# Nanobody variants against dynactin subunit 5

Target, dynactin subunit 5 from Dikarya (possibly a single domain of it): MSQKSEYIQTETGNKVSRKSLIIGSQNIILGGKTIIQADCCIRGDLRRLVPQGQNAAAVAIAVGRYCFLSKSCLLRPPSKTYRGQFSYYPMKLGDHVFVGEGSVVEAAVIGSYVNIGKNCVIVCEQRRVGNFR

Starting nanobody, numbered sequentially rather than by an antibody scheme: QVQLQESGGGLVQAGGSLRLSCAKSGRGFLINAMGWFRQAPGKEREFVAAIDLDDGSTNYADSVKGRFTILRDKGMNTAYLQMNSLEPEDTAVYYCAAGFYLSEGSSEYSFWGQGTQVTVSS

Here is the predicted structure of the unmutated complex.
């Protein structure tokens, strides 16, 4: 029987559930002391593609400090098709963001001290300040 | 921007020991596994050992069990590979790798060092 703890504690004090699904972790930054609960899915693999010879930002998803991602949340970078060219765009959550159970966040910017309720679907390319139902 | 820097490679006689170190720089990225892979001339890169930086769980290739020990710094910035009872077949370039999930598969590791040569003379 395994004696592993429920959470992996990272070097900056984040707690990431061992039951979460982290894809493309090389493109994900957590600011520290952020909690990601079980069954969350973080799509760091969905990053902007750039033509050869250009430097791309490596980060697909940045989450600030003291955030709480409740069970079964999905963080997915937003996408856009412009003149027939499909691409994902970086996603940033500020500090002290709470995301309720089962919510899907597909927004380019979520500001600090935002409270997102349960089972919400947030789709926005604009920075948000305040709470969502 | 995680960078991995290996050190500790060199020339050693069969039966000897070496200790490799891998220092990780860069903060904020989701890294919780560090490991070592090696590549001998004309061969595919192969798994050697890996460690979970949080709970210390380890995986070893069968060919090195009992001879090699992987260790980590509690600050999670450095992994070590203590190599004992070295054999000529251990001669290879040793690469440090880092990722989030502990695995024997190279595809789970997104950050790689430049490698350090280990040569075991008979």
């Amino acid at each position: 029987m395994s004696q592993k703890s429920e959470y992996i504690q990272t070097e900056t004090g984040n707690k990431v559930s061992r039951k979460s699904l982290i894809i493309g972790s090389q493109n994900i930054i957590l600011g520290g002391k952020t909690i990601i609960q079980a069954d969350c899915c973080i799509r760091g693999d969905l990053r902007r593609l750039v033509p050869q010879g250009q430097n791309a930002a490596a980060v697909a998803i940045a989450v600030g400090r003291y955030c709480f991602l409740s069970k079964s949340c999905l963080l997915r970078p937003p996408s856009k098709t412009y003149r027939g060219q499909f691409s994902y765009y970086p996603m940033k959550l500020g500090d002290h963001v709470f995301v309720g159970e089962g919510s899907v966040v597909e927004a380019a910017v979520i500001g600090s001290y935002v409270n997102i309720g349960k089972n919400c679907v947030i789709v926005c390319e604009q920075r948000r300040v305040g709470n969502f139902r | 921007q995680v960078q991995l820097q290996e050190s500790g490679g060199g020339l050693v006689q069969a039966g000897g020991s070496l200790r490799l170190s891998c220092a990780k720089s860069g903060r904020g990225f989701l890294i919780n596994a560090m490991g070592w892979f090696r590549q001998a001339p004309g061969k595919e890169r192969e798994f050697v050992a890996a460690i979970d930086l949080d709970d210390g769980s380890t995986n070893y290739a069968d060919s090195v069990k009992g001879r090699f020990t992987i260790l980590r710094d509690k600050g999670m910035n450095t992994a070590y590979l203590q190599m004992n009872s070295l054999e000529p077949e251990d001669t290879a370039v040793y690469y440090c790798a880092a990722g989030f999930y502990l695995s024997e598969g190279s595809s789970e590791y997104s950050f790689w060092g430049q490698g350090t040569q280990v040569t075991v003379s008979s």

All structures and binding effects described here are predicted by computation, not measured.

Variant 1. Carrying p.Asp52Glu, the nanobody is predicted to be a stronger binder than the starting design. In CDR2, Asp52 forms a salt bridge with target Arg18, while the longer Glu52 bridges both Arg18 and Lys4. Binder Asp55 and Ser57 also engage Lys4, although binder Asp54 stops resting against target Gln9. Drawing a second positive side chain into this acidic loop plausibly explains the gain. This variant becomes the current lead.

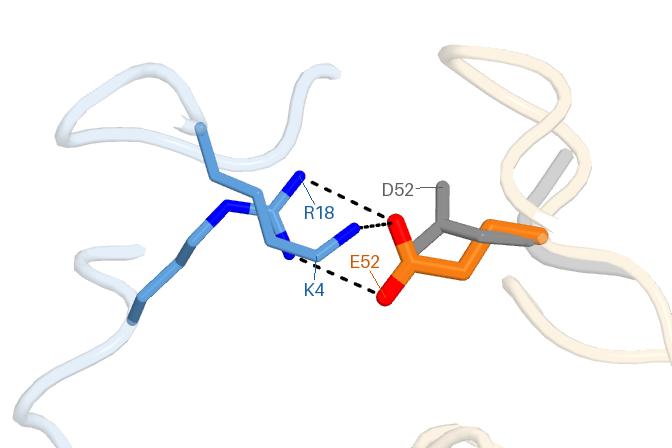
The p.Asp52Glu edit beside target Lys4 and Arg18, with the old side chain gray, the new one orange and target residues blue. Only one of the repeated predictions is pictured each time, with dashes for its possible hydrogen bonds; only those that persist from model to model count as bonds in the text.

Variant 2. For p.Gly28Asp with p.Glu52Gly, the predicted effect on binding is unfavorable. Gly28 in CDR1 makes a backbone-to-backbone hydrogen bond with target Leu30; Asp28 lacks it and brings a negative charge near target Glu11. Gly52 has no side chain to keep the salt bridges with target Lys4 and Arg18. Either edit could be responsible, and neither is kept.

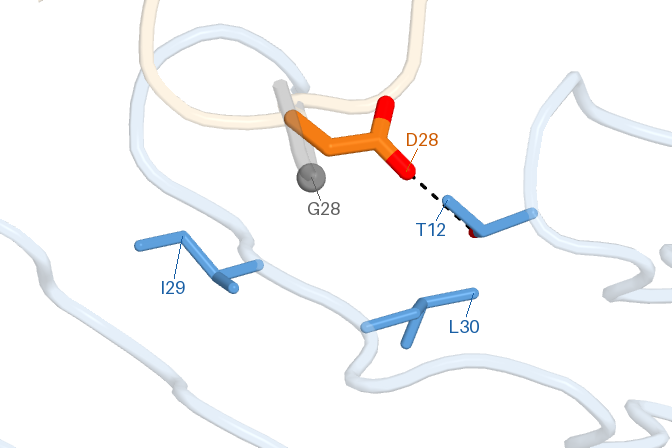
The p.Gly28Asp edit with target Thr12, Ile29 and Leu30.

Variant 3. One would expect the p.Phe100Leu variant to bind about as tightly as the current lead. Phe100 in CDR3 covers target Ile8, Val16 and Ile22, and the smaller leucine reaches only the isoleucines. Binder Tyr101 trades its contacts with Ile22 for one with Ile8, and binder Asp55 loses its bridge to target Arg18. This hydrophobic patch seems to accept an aliphatic side chain as well as a ring. Phe100 stays.

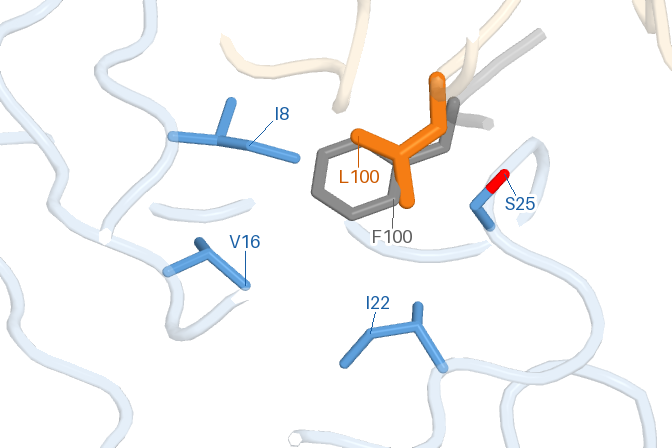
The p.Phe100Leu edit with target Ile8, Val16, Ile22 and Ser25.

Variant 4. The p.Gly28Asp variant is predicted to bind less avidly than the current lead. With the edit on its own, the backbone hydrogen bond to target Leu30 again disappears, and Asp28 only grazes target Ile28, Ile29 and Leu30. Framework Met76 also loses touch with target Thr10. Glycine probably lets CDR1 approach this hydrophobic strand more closely than a charged side chain allows, and it is retained.

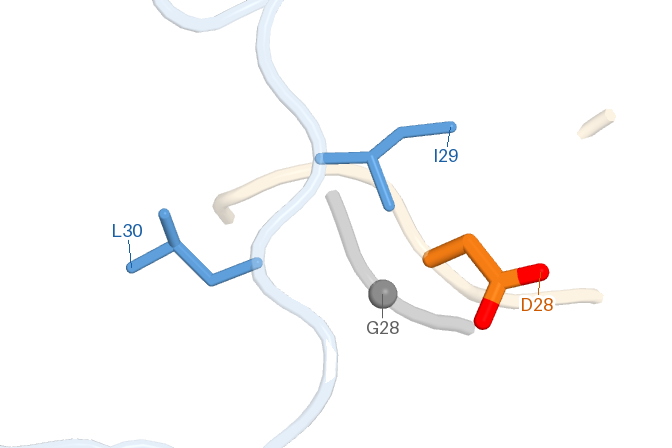
The p.Gly28Asp edit with target Ile29 and Leu30.

Variant 5. The computed verdict on p.Leu30His with p.Asp55Asn is reduced binding. Binder Leu30 in CDR1 nestles against target Ile28 and Leu30, whereas the more polar histidine lies against target Ser25 and Gln26. Binder Phe29 shifts, and Gly28 loses its backbone bond. In CDR2, neutral Asn55 gives up the salt bridges to target Lys4 and Arg18, and Glu52 also loses Lys4. Both hydrophobic and charged contacts suffer, so the blame cannot be assigned. Both edits are dropped.

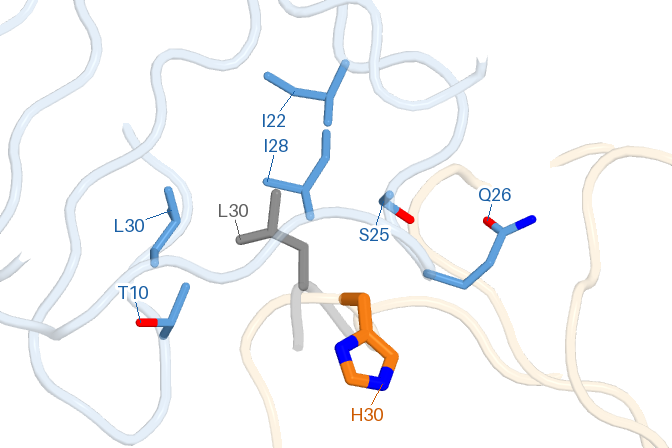
The p.Leu30His edit with target Thr10, Ile22, Ser25, Gln26, Ile28 and Leu30.

Variant 6. Carrying p.Ser57Asp, the nanobody is expected to be no different a binder from the current lead. This CDR2 position swaps a hydrogen bond to target Lys4 for a salt bridge. The lysine already pairs with binder Glu52 and Asp55, so another acid may add little. The lead is unchanged.

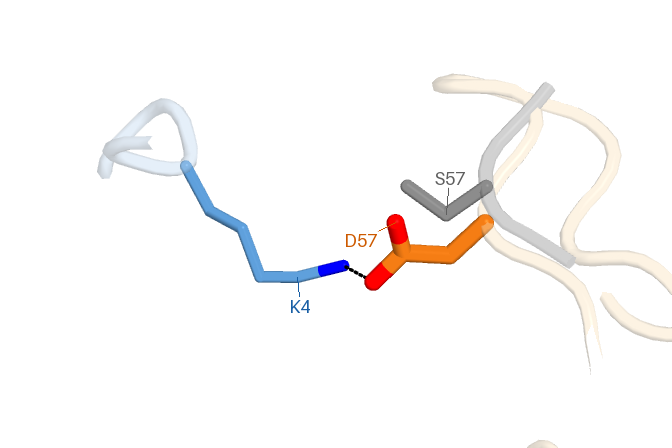
The p.Ser57Asp edit with target Lys4.

Variant 7. For p.Glu52Arg with p.Phe100Leu, the modelled effect is unfavorable. Arg52 puts a positive charge near target Arg18, and the CDR2 links from positions 52, 55 and 57 to target Lys4 and Arg18 are lost. Leu100 again keeps target Ile8 and Ile22 but misses Val16. Since that edit is neutral alone, the charge reversal is the likelier cause. Neither edit is kept.

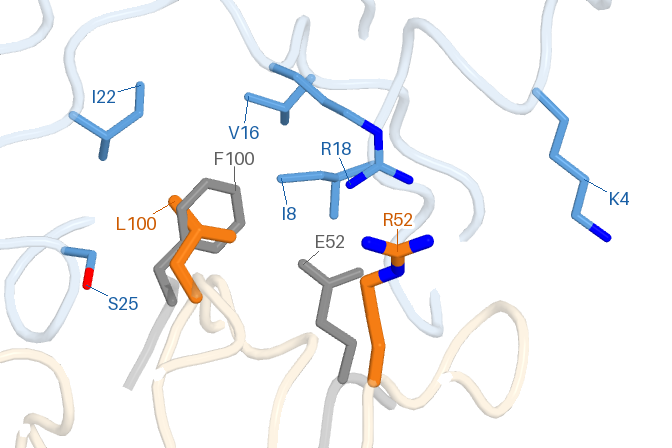
The p.Phe100Leu and p.Glu52Arg edits with target Lys4, Ile8, Val16, Arg18, Ile22 and Ser25.

Variant 8. One would expect p.Asn32Trp with p.Phe111Asn to bind far more weakly than the current lead. In the lead, Asn32 in CDR1 touches target Ile8, and Phe111 in CDR3 lies against target Gln26. The variant cannot be placed reliably on the target, so its contacts offer no explanation. Tryptophan may be too bulky at 32, or asparagine too polar at 111. Both are discarded.

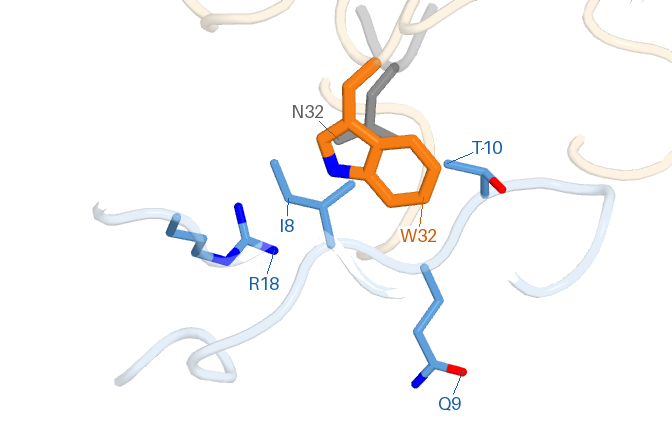
The p.Asn32Trp edit with target Ile8, Gln9, Thr10 and Arg18.

Variant 9. The variant with p.Asp54Asn and p.Ser57Asp is predicted to bind more avidly than the current lead. In CDR2, Asp54 bridges to target Arg18, while Asn54 instead sits against target Ile8 and hydrogen-bonds to the backbone of Gln9. An amide can donate a hydrogen bond and should be easier to seat beside a hydrophobic residue than a carboxylate. Asp57 again pairs with target Lys4. As p.Ser57Asp is neutral alone, the gain probably comes from Asn54 or from the combination. Both edits enter the lead.

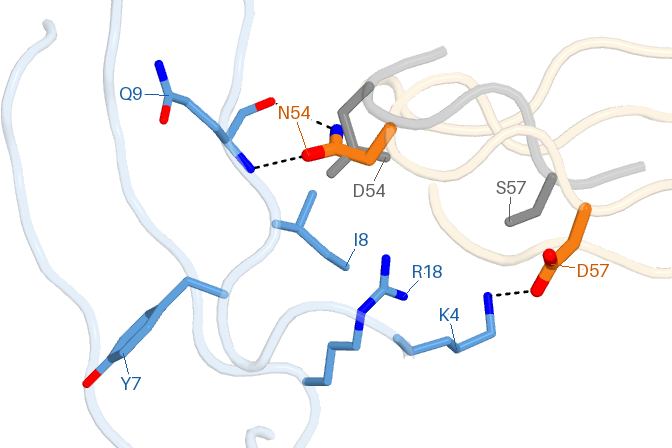
The p.Asp54Asn and p.Ser57Asp edits with target Lys4, Tyr7, Ile8, Gln9 and Arg18.

Variant 10. The predicted verdict on p.Leu30Ile with p.Phe111Tyr is greatly reduced binding. Binder Leu30 contacts target Ser25, Ile28 and Leu30, but isoleucine keeps only the last. Tyr111 rests on target Gln26 just as phenylalanine does. The contacts hint that branching next to the backbone fits poorly at 30, though the added hydroxyl at 111 cannot be excluded as a cause. The lead stands.

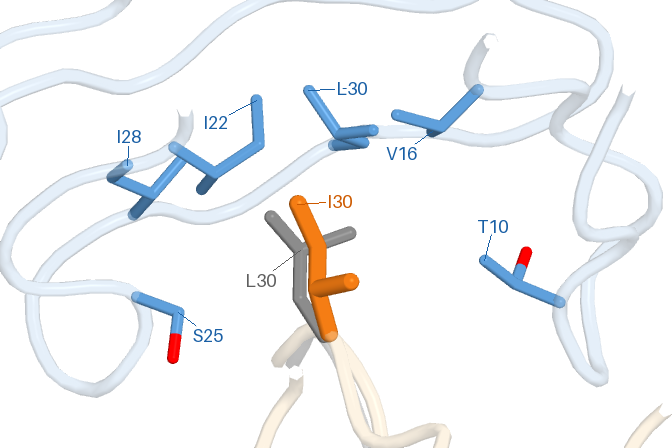
The p.Leu30Ile edit with target Thr10, Val16, Ile22, Ser25, Ile28 and Leu30.

Variant 11. Carrying p.Arg27Phe and p.Asp55Lys, the nanobody is modelled as a weaker binder than the current lead. Arg27 in CDR1 forms a salt bridge with target Glu11, which phenylalanine merely brushes. Binder Asp55 touches target Lys4, hydrogen-bonds to Ser5 and bridges to Arg18; Lys55 instead presses a like charge against Arg18. Binder Glu52 and Asp57 also lose their bridges to Lys4. Repulsion at this basic patch is a plausible cause, but the edits are not separated. Neither is carried forward.

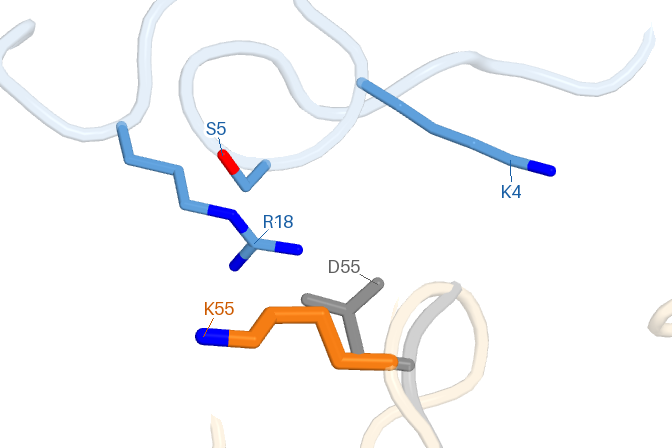
The p.Asp55Lys edit with target Lys4, Ser5 and Arg18.

Variant 12. For p.Arg27Lys with p.Phe111Pro, the predicted effect is favorable. Lys27 gives up the salt bridge to target Glu11 and finds no lasting partner, while Pro111 keeps the contact with target Gln26. Binder Val2 now meets Gln26, and binder Phe29 gains target Asn27 and Val59, although binder Leu30 and Ser110 lose some packing. The smaller, rigid proline may let neighboring residues settle around Gln26, but neither edit can be credited alone. The Glu11 bridge appears dispensable. Both edits join the lead.

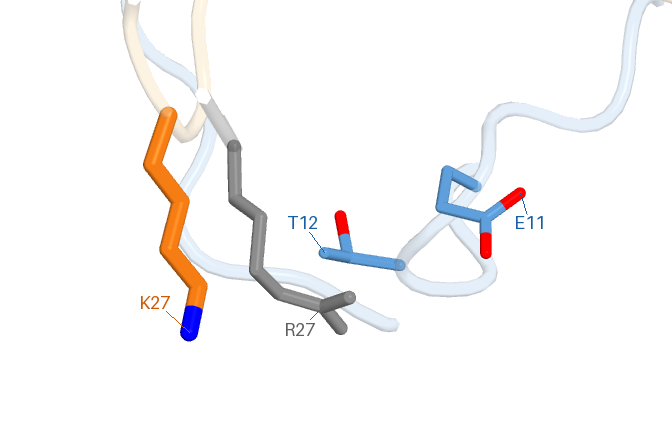
The p.Arg27Lys edit with target Glu11 and Thr12.

Variant 13. One would expect the p.Asn32Phe variant to bind far more weakly than the current lead. The ring keeps asparagine's contact with target Ile8 and adds Thr10. Binder Leu30 and Ile31 gain contact with target Ser25, while Tyr101 no longer lies against target Ile22. These changes do not readily explain so large a drop. Bulk at 32 may disturb the neighboring loops, which would also fit the tryptophan in variant 8. Asn32 stays.

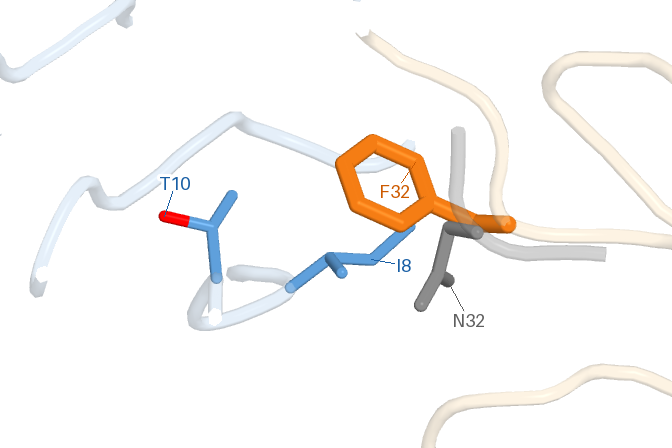
The p.Asn32Phe edit with target Ile8 and Thr10.

Variant 14. The variant with p.Tyr101Glu and p.Ser110His is predicted to bind much less avidly than the current lead. Tyr101 in CDR3 hydrogen-bonds to the backbone of target Ser20 and Ile22 and leans on Ile22; glutamate holds no stable contact. His110, also in CDR3, touches target Gln26 but lacks serine's hydrogen bond to it. Losing a residue that offers both a ring and a hydroxyl looks costly, though the edits are not tested apart. Both are dropped.

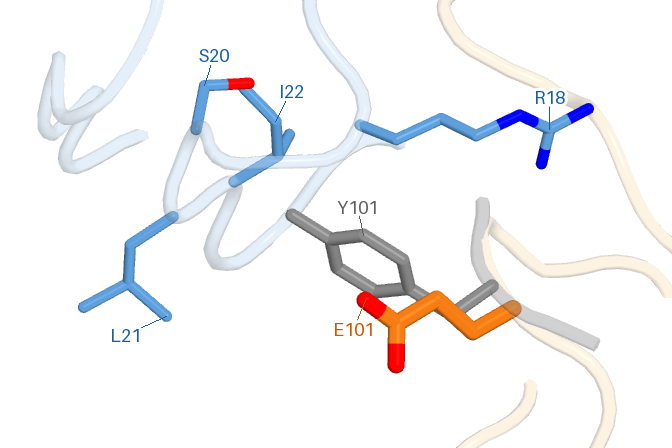
The p.Tyr101Glu edit with target Arg18, Ser20, Leu21 and Ile22.

Variant 15. The computed verdict on p.Asp57Arg with p.Ser110Arg is sharply reduced binding. Arg57 replaces a salt bridge to target Lys4 with a positive charge near Lys4 and Arg18. Arg110 extends beyond serine's partner, target Gln26, hydrogen-bonding to Asn27 and to the backbone of Gln26 and Ala56. Meanwhile, binder Val2 and Phe29 lose Gln26, and Phe29 also loses Asn27. Repulsion at 57, crowding at 110 or both may outweigh the new bonds. The lead is unchanged.

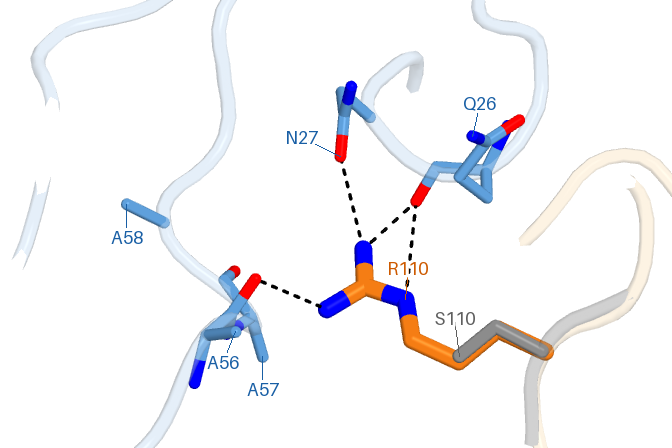
The p.Ser110Arg edit with target Gln26, Asn27, Ala56, Ala57 and Ala58, with the old binder superimposed on the new pose.

Variant 16. Carrying p.Leu30Gln, the nanobody is expected to be a weaker binder than the current lead. Binder Leu30 fits against target Ile22, Ile28 and Leu30, while its backbone hydrogen-bonds to target Ser25 and Ile28. Glutamine only skims Ser25 and Ile28. Binder Gly28 loses its backbone bond, and Val2 and Ile31 leave target Gln26; new contacts from Phe29 and Asp55 apparently do not compensate. Together with the histidine and isoleucine variants, this suggests a site that needs both leucine's hydrophobicity and its shape. Leucine is retained.

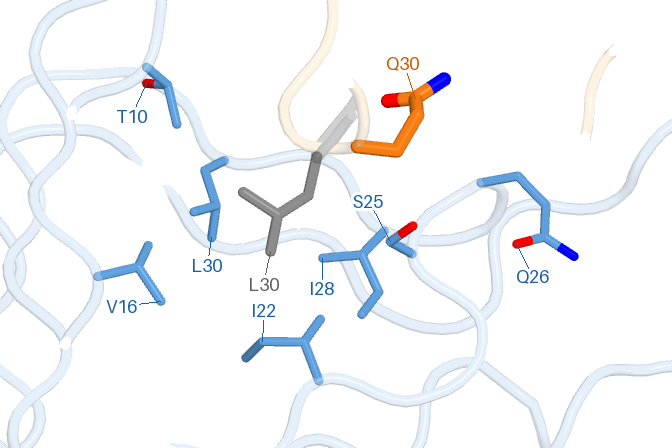
The p.Leu30Gln edit with target Thr10, Val16, Ile22, Ser25, Gln26, Ile28 and Leu30.

The best design overall is variant 12, which carries p.Arg27Lys, p.Asp52Glu, p.Asp54Asn, p.Ser57Asp and p.Phe111Pro. It is predicted to bind far better than the starting nanobody, and its interface is modelled with confidence.

Final sequence: QVQLQESGGGLVQAGGSLRLSCAKSGKGFLINAMGWFRQAPGKEREFVAAIELNDGDTNYADSVKGRFTILRDKGMNTAYLQMNSLEPEDTAVYYCAAGFYLSEGSSEYSPWGQGTQVTVSS

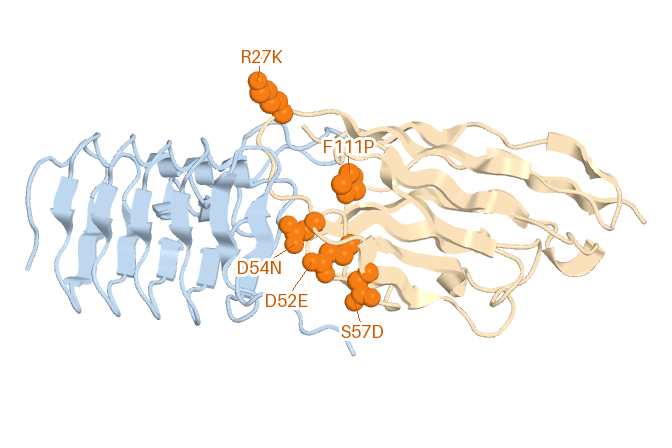
The whole final complex, with the target pale blue, the binder pale orange and the side chains that differ from the start as orange spheres.

Against this target, the predictions favor an acidic CDR2 facing target Lys4 and Arg18: glutamate at 52, aspartate at 55, and aspartate or serine at 57. Position 54 appears to suit a neutral asparagine beside target Ile8 and Gln9. Along the target's hydrophobic strands, they favor Gly28 for backbone pairing, Leu30 for fit, Asn32 against target Ile8, phenylalanine or leucine at 100, and Tyr101 for packing and hydrogen bonds around target Ile22. The best design surrounds target Gln26 with Val2, Phe29, Ile31, Ser110 and Pro111, and needs no salt bridge from position 27.

The predictions argue against aspartate at binder position 28, polar side chains at 30 and large aromatics at 32. On the weaker evidence of paired edits, they also discourage positive charges at 52, 55 or 57, isoleucine at 30, glutamate at 101 and bulky side chains at 110.